Q: The target is a bacterial DUF393 domain-containing protein: MKPIQIFFYGNYLDYRLEITFYQRLKQKTPIKWIDISLRPDLLKIINKSTQEAQKTLFALDQNETLYEGLDAFCLIWETIQWLSWIPKLVRLPLVYQSCWIVYTISANMRFRLYRLRKKNHQND

The starting binder is a nanobody, numbered sequentially along its chain: EVQLVESGGGLVQPGGSLRLSCTTSTSISGFQLVGWYRQAPGKQRELVASINNGGSLEYADSMKGRFTISRDNARNTVFLEMNNLTTEDTAVYYCNAIKRLSPNRYKIYWGQGTQVTVSS

This is the structural model for those sequences.
């Protein structure tokens, strides 16, 4: 069975904690977790840059459809048995748009804080 | 549905040349990116060359100068011209295309692959 592939930036602590939690849960299909901070070469499979993958999460399903952002998380939740109800709620009209806005703001804040912290280390 | 059909692979001697072709079943201008990957036995699939909708080219560093990607929008075909081949170029070569379905969703298409063998 072909696994779903999740491309994430492992230097974000919240991603590492969340993914560790998902790995303990029962999965309907195999998930291949790809930490692009360790293997940025694998981003060429989906033709994405490291900077794009630092901004958001990407997921590749079994049908070679690539999802980004909230849609990528929905794919993860669909794969996890006890979380598969979440995408059904997220995809309701207006709910999806609200979740997308919240995700986009959070992802942009995470990316900007990461860049700011990295600059401070280099200046020190 | 979208189909990618590769041709032009085969056996060639070191120093030889091959031209690979990939014909798409739909308009090639509908793809954001088309290109070629290869996978040698026991190795990971790697980018060889790609060309985007705007005509920007990308080559893997080891193939720059020896390989040339081009496309013919009228024939819905992308080409990979491979020159000065070595035994290290032996692999299955895959045609690849990426189509944007929506702002957050992309569909990735692969051909079945064509074998290129470089041996004396």
């Amino acid at each position: 069975m072909k696994p779903i592939q999740i491309f994430f930036y492992g230097n974000y602590l919240d991603y590492r904690l969340e993914i560790t939690f998902y790995q303990r849960l029962k999965q309907k299909t195999p998930i291949k977790w790809i930490d692009i901070s360790l293997r940025p070469d694998l981003l060429k499979i989906i033709n994405k840059s490291t900077q794009e993958a630092q901004k958001t999460l990407f997921a590749l399903d079994q049908n070679e459809t690539l999802y980004e952002g909230l849609d990528a998380f929905c794919l993860i939740w669909e794969t996890i048995q006890w979380l598969s109800w979440i995408p059904k709620l997220v995809r309701l009209p207006l709910v999806y748009q609200s979740c997308w806005i919240v995700y986009t703001i959070s992802a942009n804040m995470r990316f900007r804080l990461y860049r700011l912290r990295k600059k401070n280390h280099q200046n020190d | 549905e979208v189909q990618l059909v590769e041709s032009g692979g085969g056996l060639v001697q070191p120093g030889g040349s091959l031209r690979l072709s990939c014909t798409t079943s739909t308009s090639i201008s509908g793809f954001q990116l088309v290109g070629w990957y290869r996978q040698a036995p026991g190795k990971q699939r790697e980018l060889v060359a790609s060309i985007n909708n705007g005509g920007s080219l990308e080559y893997a560093d080891s193939m720059k100068g020896r390989f040339t990607i081009s496309r013919d929008n009228a024939r819905n075909t992308v080409f990979l011209e491979m020159n000065n081949l070595t035994t290290e170029d032996t692999a299955v070569y895959y045609c690849n295309a990426i189509k944007r379905l929506s702002p957050n969703r992309y569909k990735i298409y692969w051909g079945q692959g064509t074998q290129v063998t470089v041996s004396s």

Where is the site?

A: On the target, it spans strand residues F58, L60 and E64 to E68, helix residues L42, K44 to I46, D71 and W100, and loop residues N47, K48 and N63. All structures, and all verdicts on whether binding rises, falls or holds, are computed rather than measured.

Q: The starting binder has no reliable pose, so its contacts are unknown. Say whether Y to F at position 106, in CDR3, raises binding.

A: It doesn't; predicted binding is flat. Removing the hydroxyl leaves the pose unresolved, and the start remains our template.

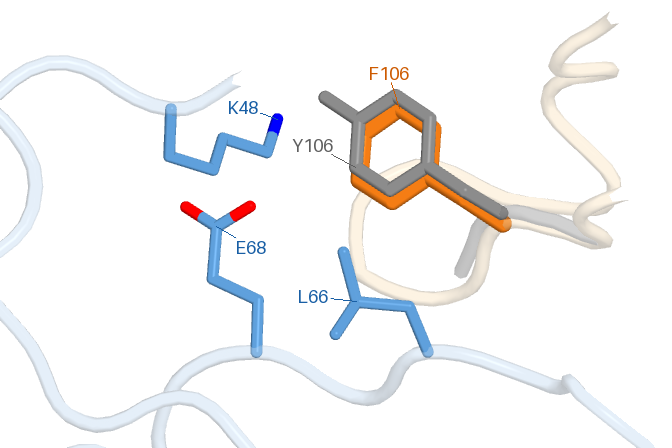
Y to F at position 106 near target K48, L66 and E68, with the old side chain gray, the new one orange and target residues blue. Throughout, dashed lines are the polar contacts of just the one model drawn; only those that persist from model to model count as bonds in the text.

Q: Is N to I at position 104, also in CDR3, an upgrade or a downgrade?

A: A predicted downgrade. Neither version docks convincingly, so contacts cannot explain it.

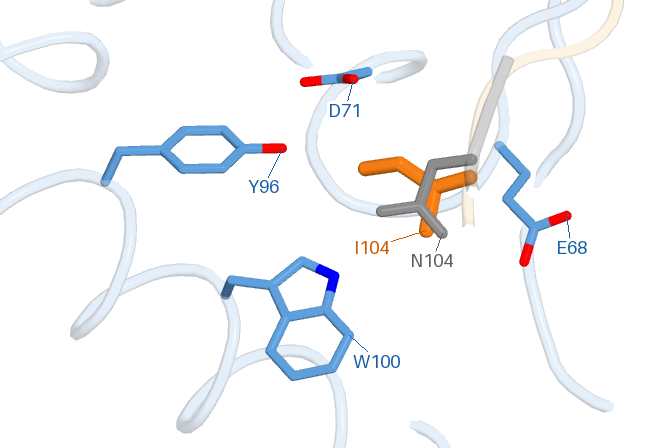
N to I at position 104, with target E68, D71 and W100.

Q: True or false: N to T at position 104 plus K to Q at position 107, in the same loop, strengthens binding.

A: True, predicted binding improves, and this becomes the template. A pose emerges in which binder T104 pairs backbones with target E68, rests against it and hydrogen-bonds to D71. Binder Q107 hydrogen-bonds to target T65 and the backbone of N63 and E64. These polar groups plausibly align CDR3 along the strand, though neither mutation can be credited alone.

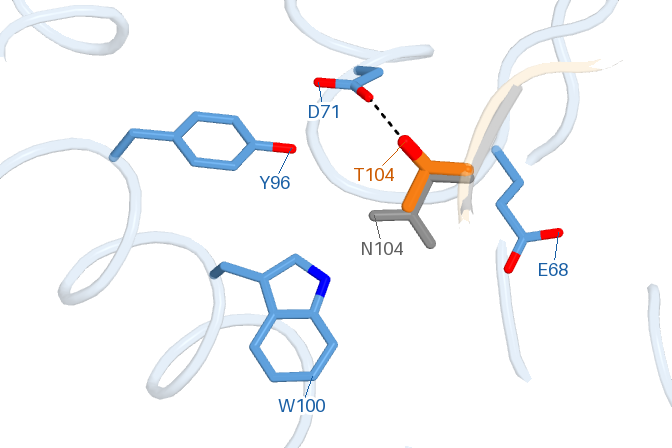
N to T at position 104, with target E68, D71 and W100.

Q: Take E to W at position 58 in CDR2, with I to V at position 98 in CDR3. The glutamate grazes target K44, and the isoleucine lies against N47. Would you keep this variant or drop it?

A: Drop it; predicted binding suffers badly, and the pose becomes uncertain. Added bulk, a lost charge near K44 or reduced packing could each be responsible.

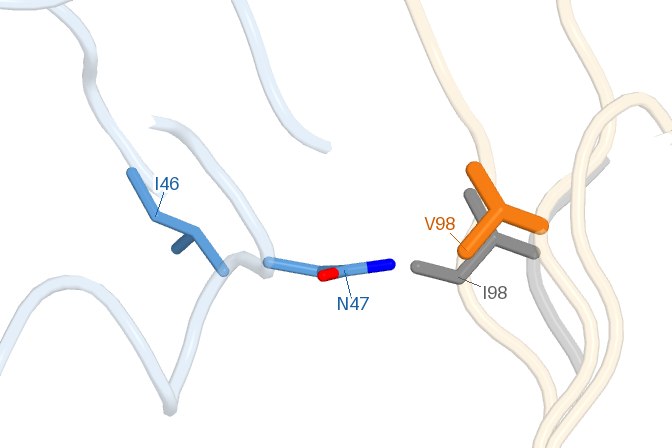
I to V at position 98, with target I46 and N47.

Q: Binder Q107 bonds to target N63, E64 and T65. Say whether Q to H at position 107 hurts or helps.

A: It hurts greatly in the prediction, leaving no dependable pose. A rigid ring probably cannot reproduce the reach and hydrogen bonds of glutamine's amide.

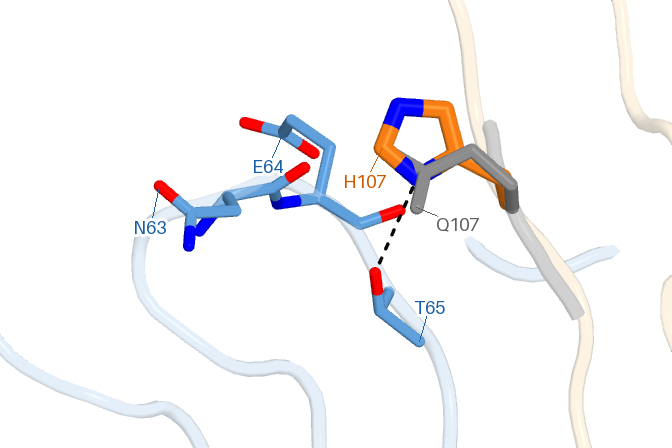
Q to H at position 107, with target N63, E64 and T65.

Q: In CDR3, P103 just brushes target E68. Say whether P to Y at position 103 raises binding.

A: It doesn't; computed binding is flat, so the template stands. The tyrosine reaches target W100, apparently for little net benefit.

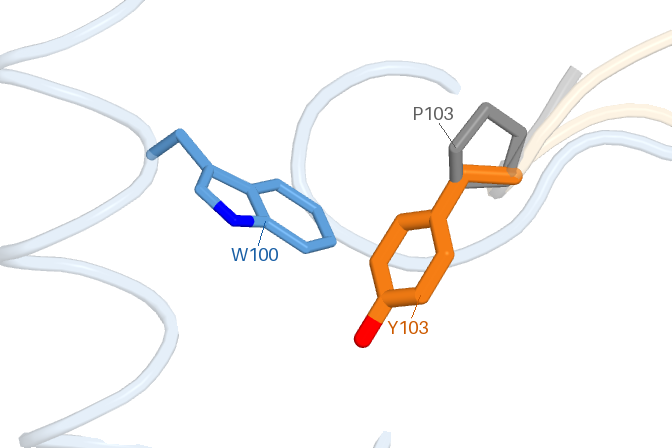
P to Y at position 103, with target W100.

Q: Binder Y106 sits against target K48 and L66, hydrogen-bonding to the first and pairing backbones with the second. Is Y to G at position 106 an upgrade or a downgrade?

A: A predicted downgrade, with no trustworthy pose. Glycine removes the ring's packing and probably loosens the paired backbone.

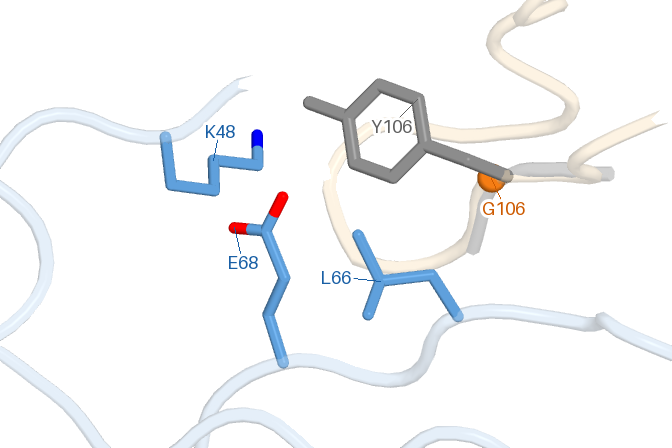
Y to G at position 106, with target K48, L66 and E68.

Q: In CDR1, L33 contacts target N47, while binder T104 bonds to E68 and D71. True or false: L to Q at position 33 plus T to M at position 104 strengthens binding.

A: False; predicted binding is essentially unchanged, and the template stays. Binder Q33 hydrogen-bonds to N47. M104 keeps the backbone pairing and touches target L70, D71 and W100, but the hydrogen bond to D71 goes. Binder R105 gains a salt bridge to D71 while nearing the target's like-charged R91, and binder I108 leaves target I46. Gains and losses may cancel.

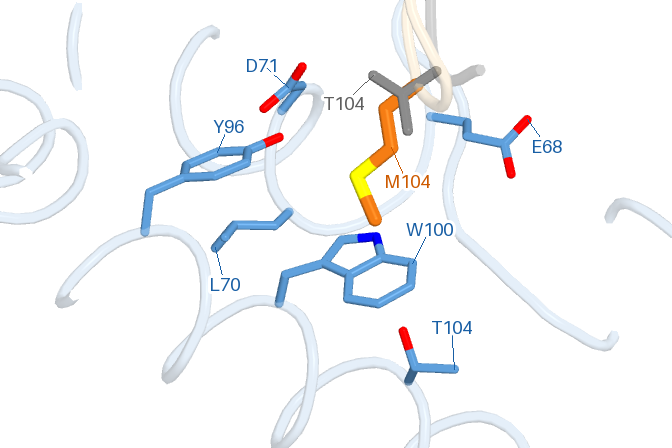
T to M at binder position 104, with target E68, L70, D71 and W100.

Q: In CDR3, I108 packs against target I46 and E64 and pairs backbones with E64. Would you keep or drop I to T at position 108?

A: Drop it; predicted binding falls sharply, and the binder has no clear placement. Threonine is probably too small and polar beside the hydrophobic I46.

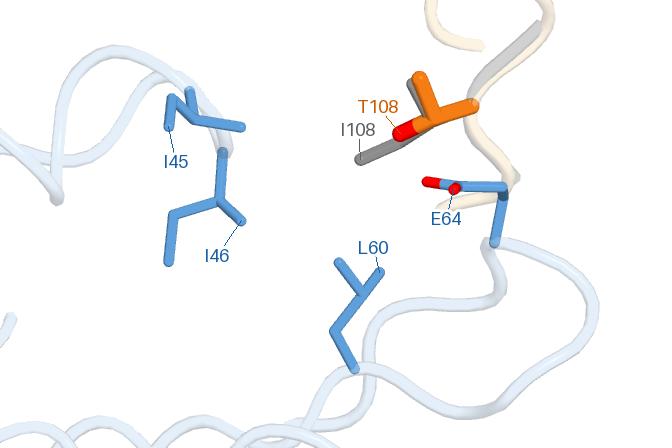
I to T at position 108, laid onto the earlier design's pose, with target I45, I46, L60 and E64.

Q: At that same isoleucine, say whether I to L at position 108 hurts or helps.

A: It helps predicted binding and gives the new template. Leucine retains the I46 contact and the backbone bond to E64. No added contact explains the gain; branching farther from the backbone may simply fit better.

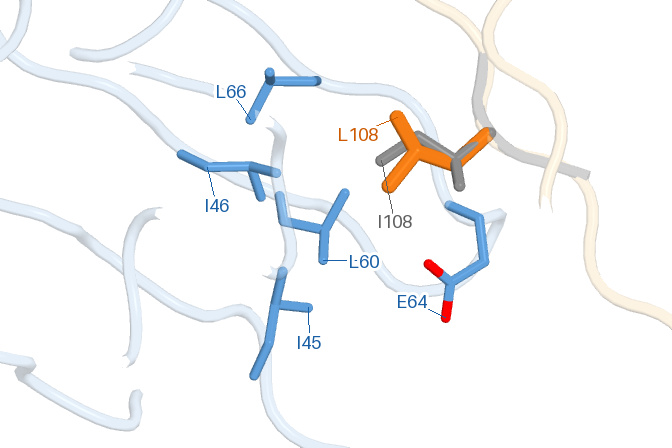
I to L at position 108, with target I46, L60 and E64.

Q: Binder L33 still leans on target N47. Say whether L to N at position 33 raises binding.

A: It does in the prediction, and the mutation joins the template. N33 hydrogen-bonds to N47, suggesting that this target amide prefers a polar partner. Binder L108 also picks up packing against target E64.

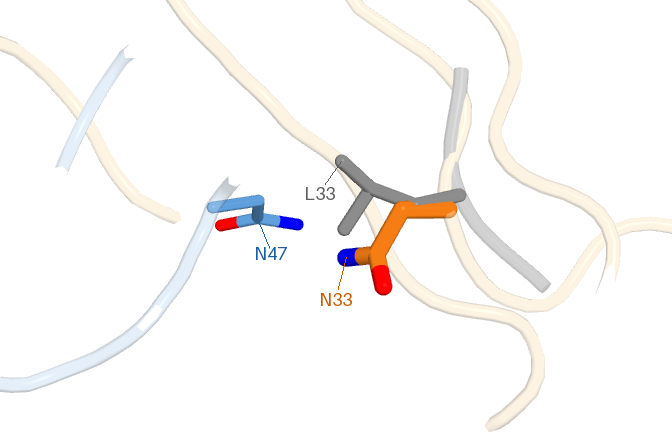
L to N at position 33, with target N47.

Q: Binder P103 skims target E68, and L108 now contacts target I46, L60 and E64. Is P to N at position 103 with L to M at position 108 an upgrade or a downgrade?

A: A computed downgrade. N103 hardly engages E68, while M108 keeps I46 and the backbone bond but loses the other packing. Binder S50 replaces N33 in bonding to target N47, and framework Y37 stops packing against target K44. Methionine may fit less snugly, but its effect isn't isolated.

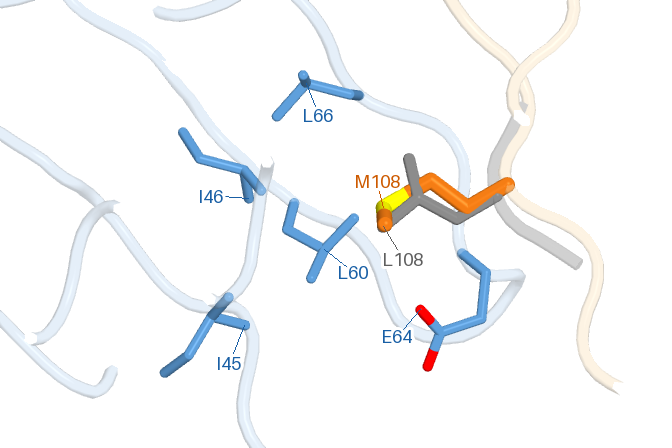
L to M at position 108, with target I46, L60 and E64.

Q: From those same residues, true or false: P to L at position 103 with L to F at position 108 strengthens binding.

A: False; predicted binding gets weaker. L103 stays peripheral, and F108 trades target L60 for L66. Binder N33 loses its hydrogen bond, and Y37 its packing against target K44 and I45. The larger ring may nudge the binder aside, though either mutation could contribute.

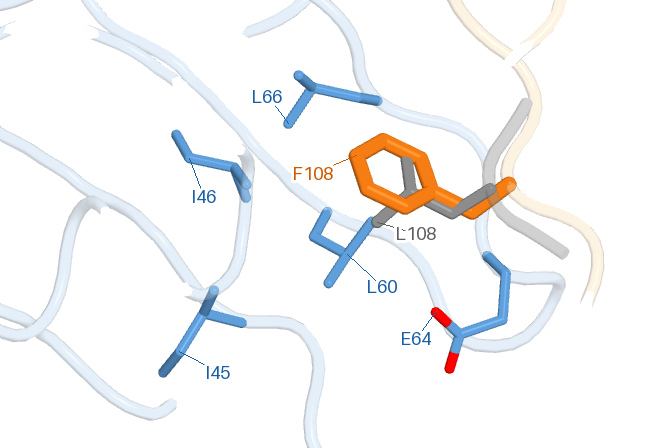
L to F at position 108, with target I46, L60, E64 and L66.

Q: Would you keep or drop L to V at position 108, shortening the side chain that touches target I46, L60 and E64?

A: Drop it; modelled binding suffers heavily. Valine holds on to E64 but appears too short to reach I46 and L60. Framework W110 also loses its hydrogen bond to E64.

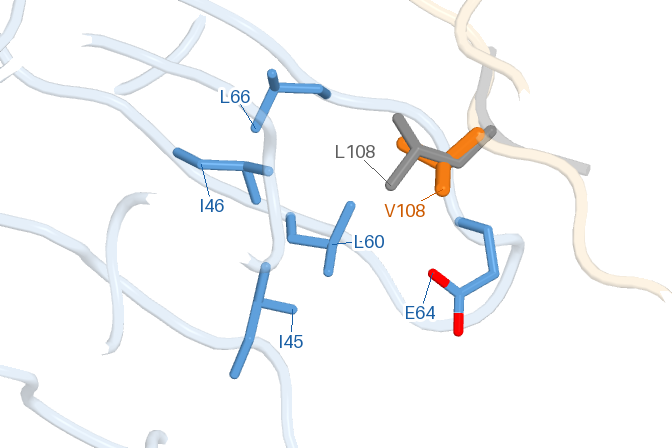
L to V at position 108, with target I46, L60 and E64.

Q: In CDR3, R105 lies on target Y67 and forms a salt bridge with D71, close to the target's positive R91. Say whether R to K at position 105 hurts or helps.

A: Neither, by prediction, so arginine stays. Lysine keeps only the Y67 contact, perhaps shedding attraction and repulsion in similar measure.

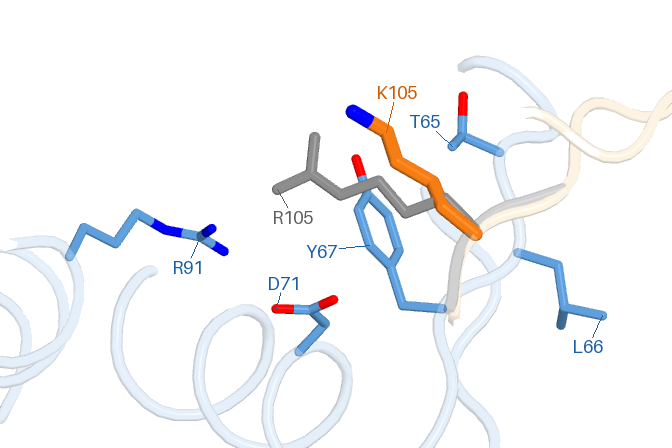
R to K at position 105, with target Y67, D71 and R91.

Q: Binder Y106 hydrogen-bonds to target K48 and nestles against K48 and L66. Say whether Y to W at position 106 raises binding.

A: It does in the model, and this becomes the template. Tryptophan gives up the K48 hydrogen bond but keeps the packing and backbone pairing, and extends to target F58 and E68. Its broader ring likely outweighs both that lost bond and binder L108's lost packing against E64.

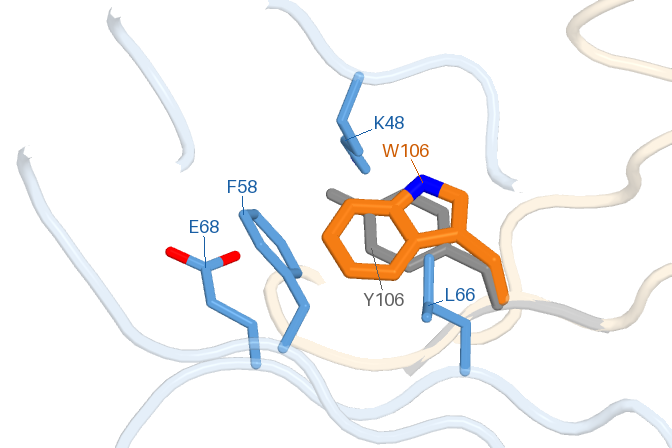
Y to W at position 106, with target K48, F58, L66 and E68.

Q: In this template, binder R105 touches only target Y67. Is R to K at position 105 an upgrade or a downgrade here?

A: Neither; a predicted sideways move, leaving the template as it is. Either long side chain seems able to lie against Y67.

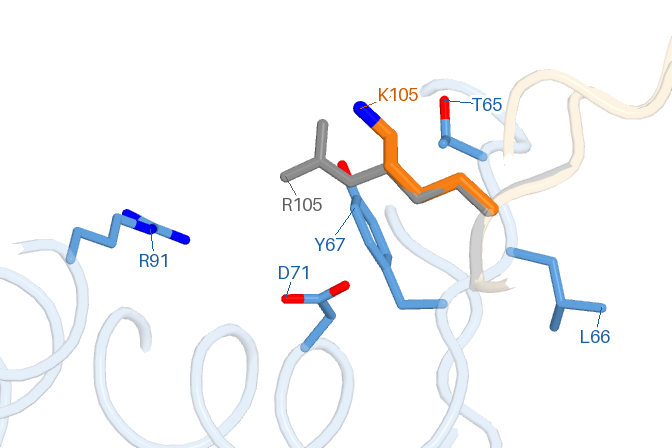
R to K at position 105, with target Y67, D71 and R91.

Q: Which design comes out best overall?

A: The one carrying N33, T104, W106, Q107 and L108. It has a confident modelled interface and is predicted to bind far better than the start: EVQLVESGGGLVQPGGSLRLSCTTSTSISGFQNVGWYRQAPGKQRELVASINNGGSLEYADSMKGRFTISRDNARNTVFLEMNNLTTEDTAVYYCNAIKRLSPTRWQLYWGQGTQVTVSS

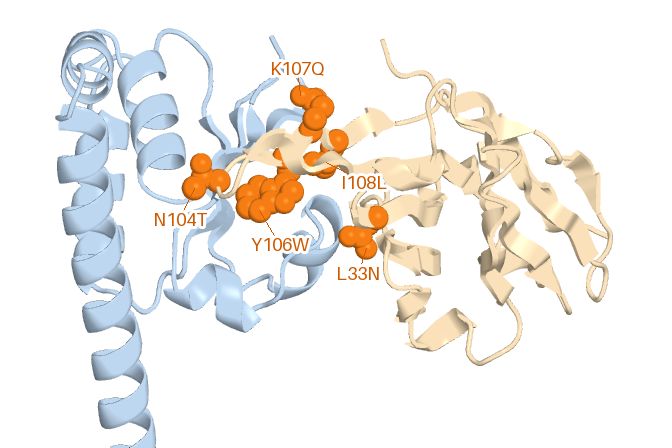
The final complex, with the target pale blue, the binder pale orange and side chains that differ from the start as orange spheres.

Q: What does this target want from a binder?

A: The predictions favor a CDR3 running along the target's strand, with binder positions 104, 106 and 108 pairing backbones with E68, L66 and E64. They favor a broad aromatic at 106, glutamine's amide at 107 and leucine at 108, although that leucine shows only its backbone bond in the final model. Threonine at 104 offers a hydrogen bond to target D71, its individual benefit untested, and a short amide at 33 suits target N47.

Around these, binder Y37, Q44 and L47 cover the target's helix from L42 to I45, E58 forms a salt bridge with target K44, I98 meets N47, and W110 bonds to E64. Position 103 tolerates tyrosine and 105 tolerates lysine, without predicted gain.

The predictions argue against glycine at 106, histidine at 107, short branched residues at 108 and, in the starting background, isoleucine at 104. They also disfavor W58 with V98, and methionine or phenylalanine at 108, all seen only in double mutants.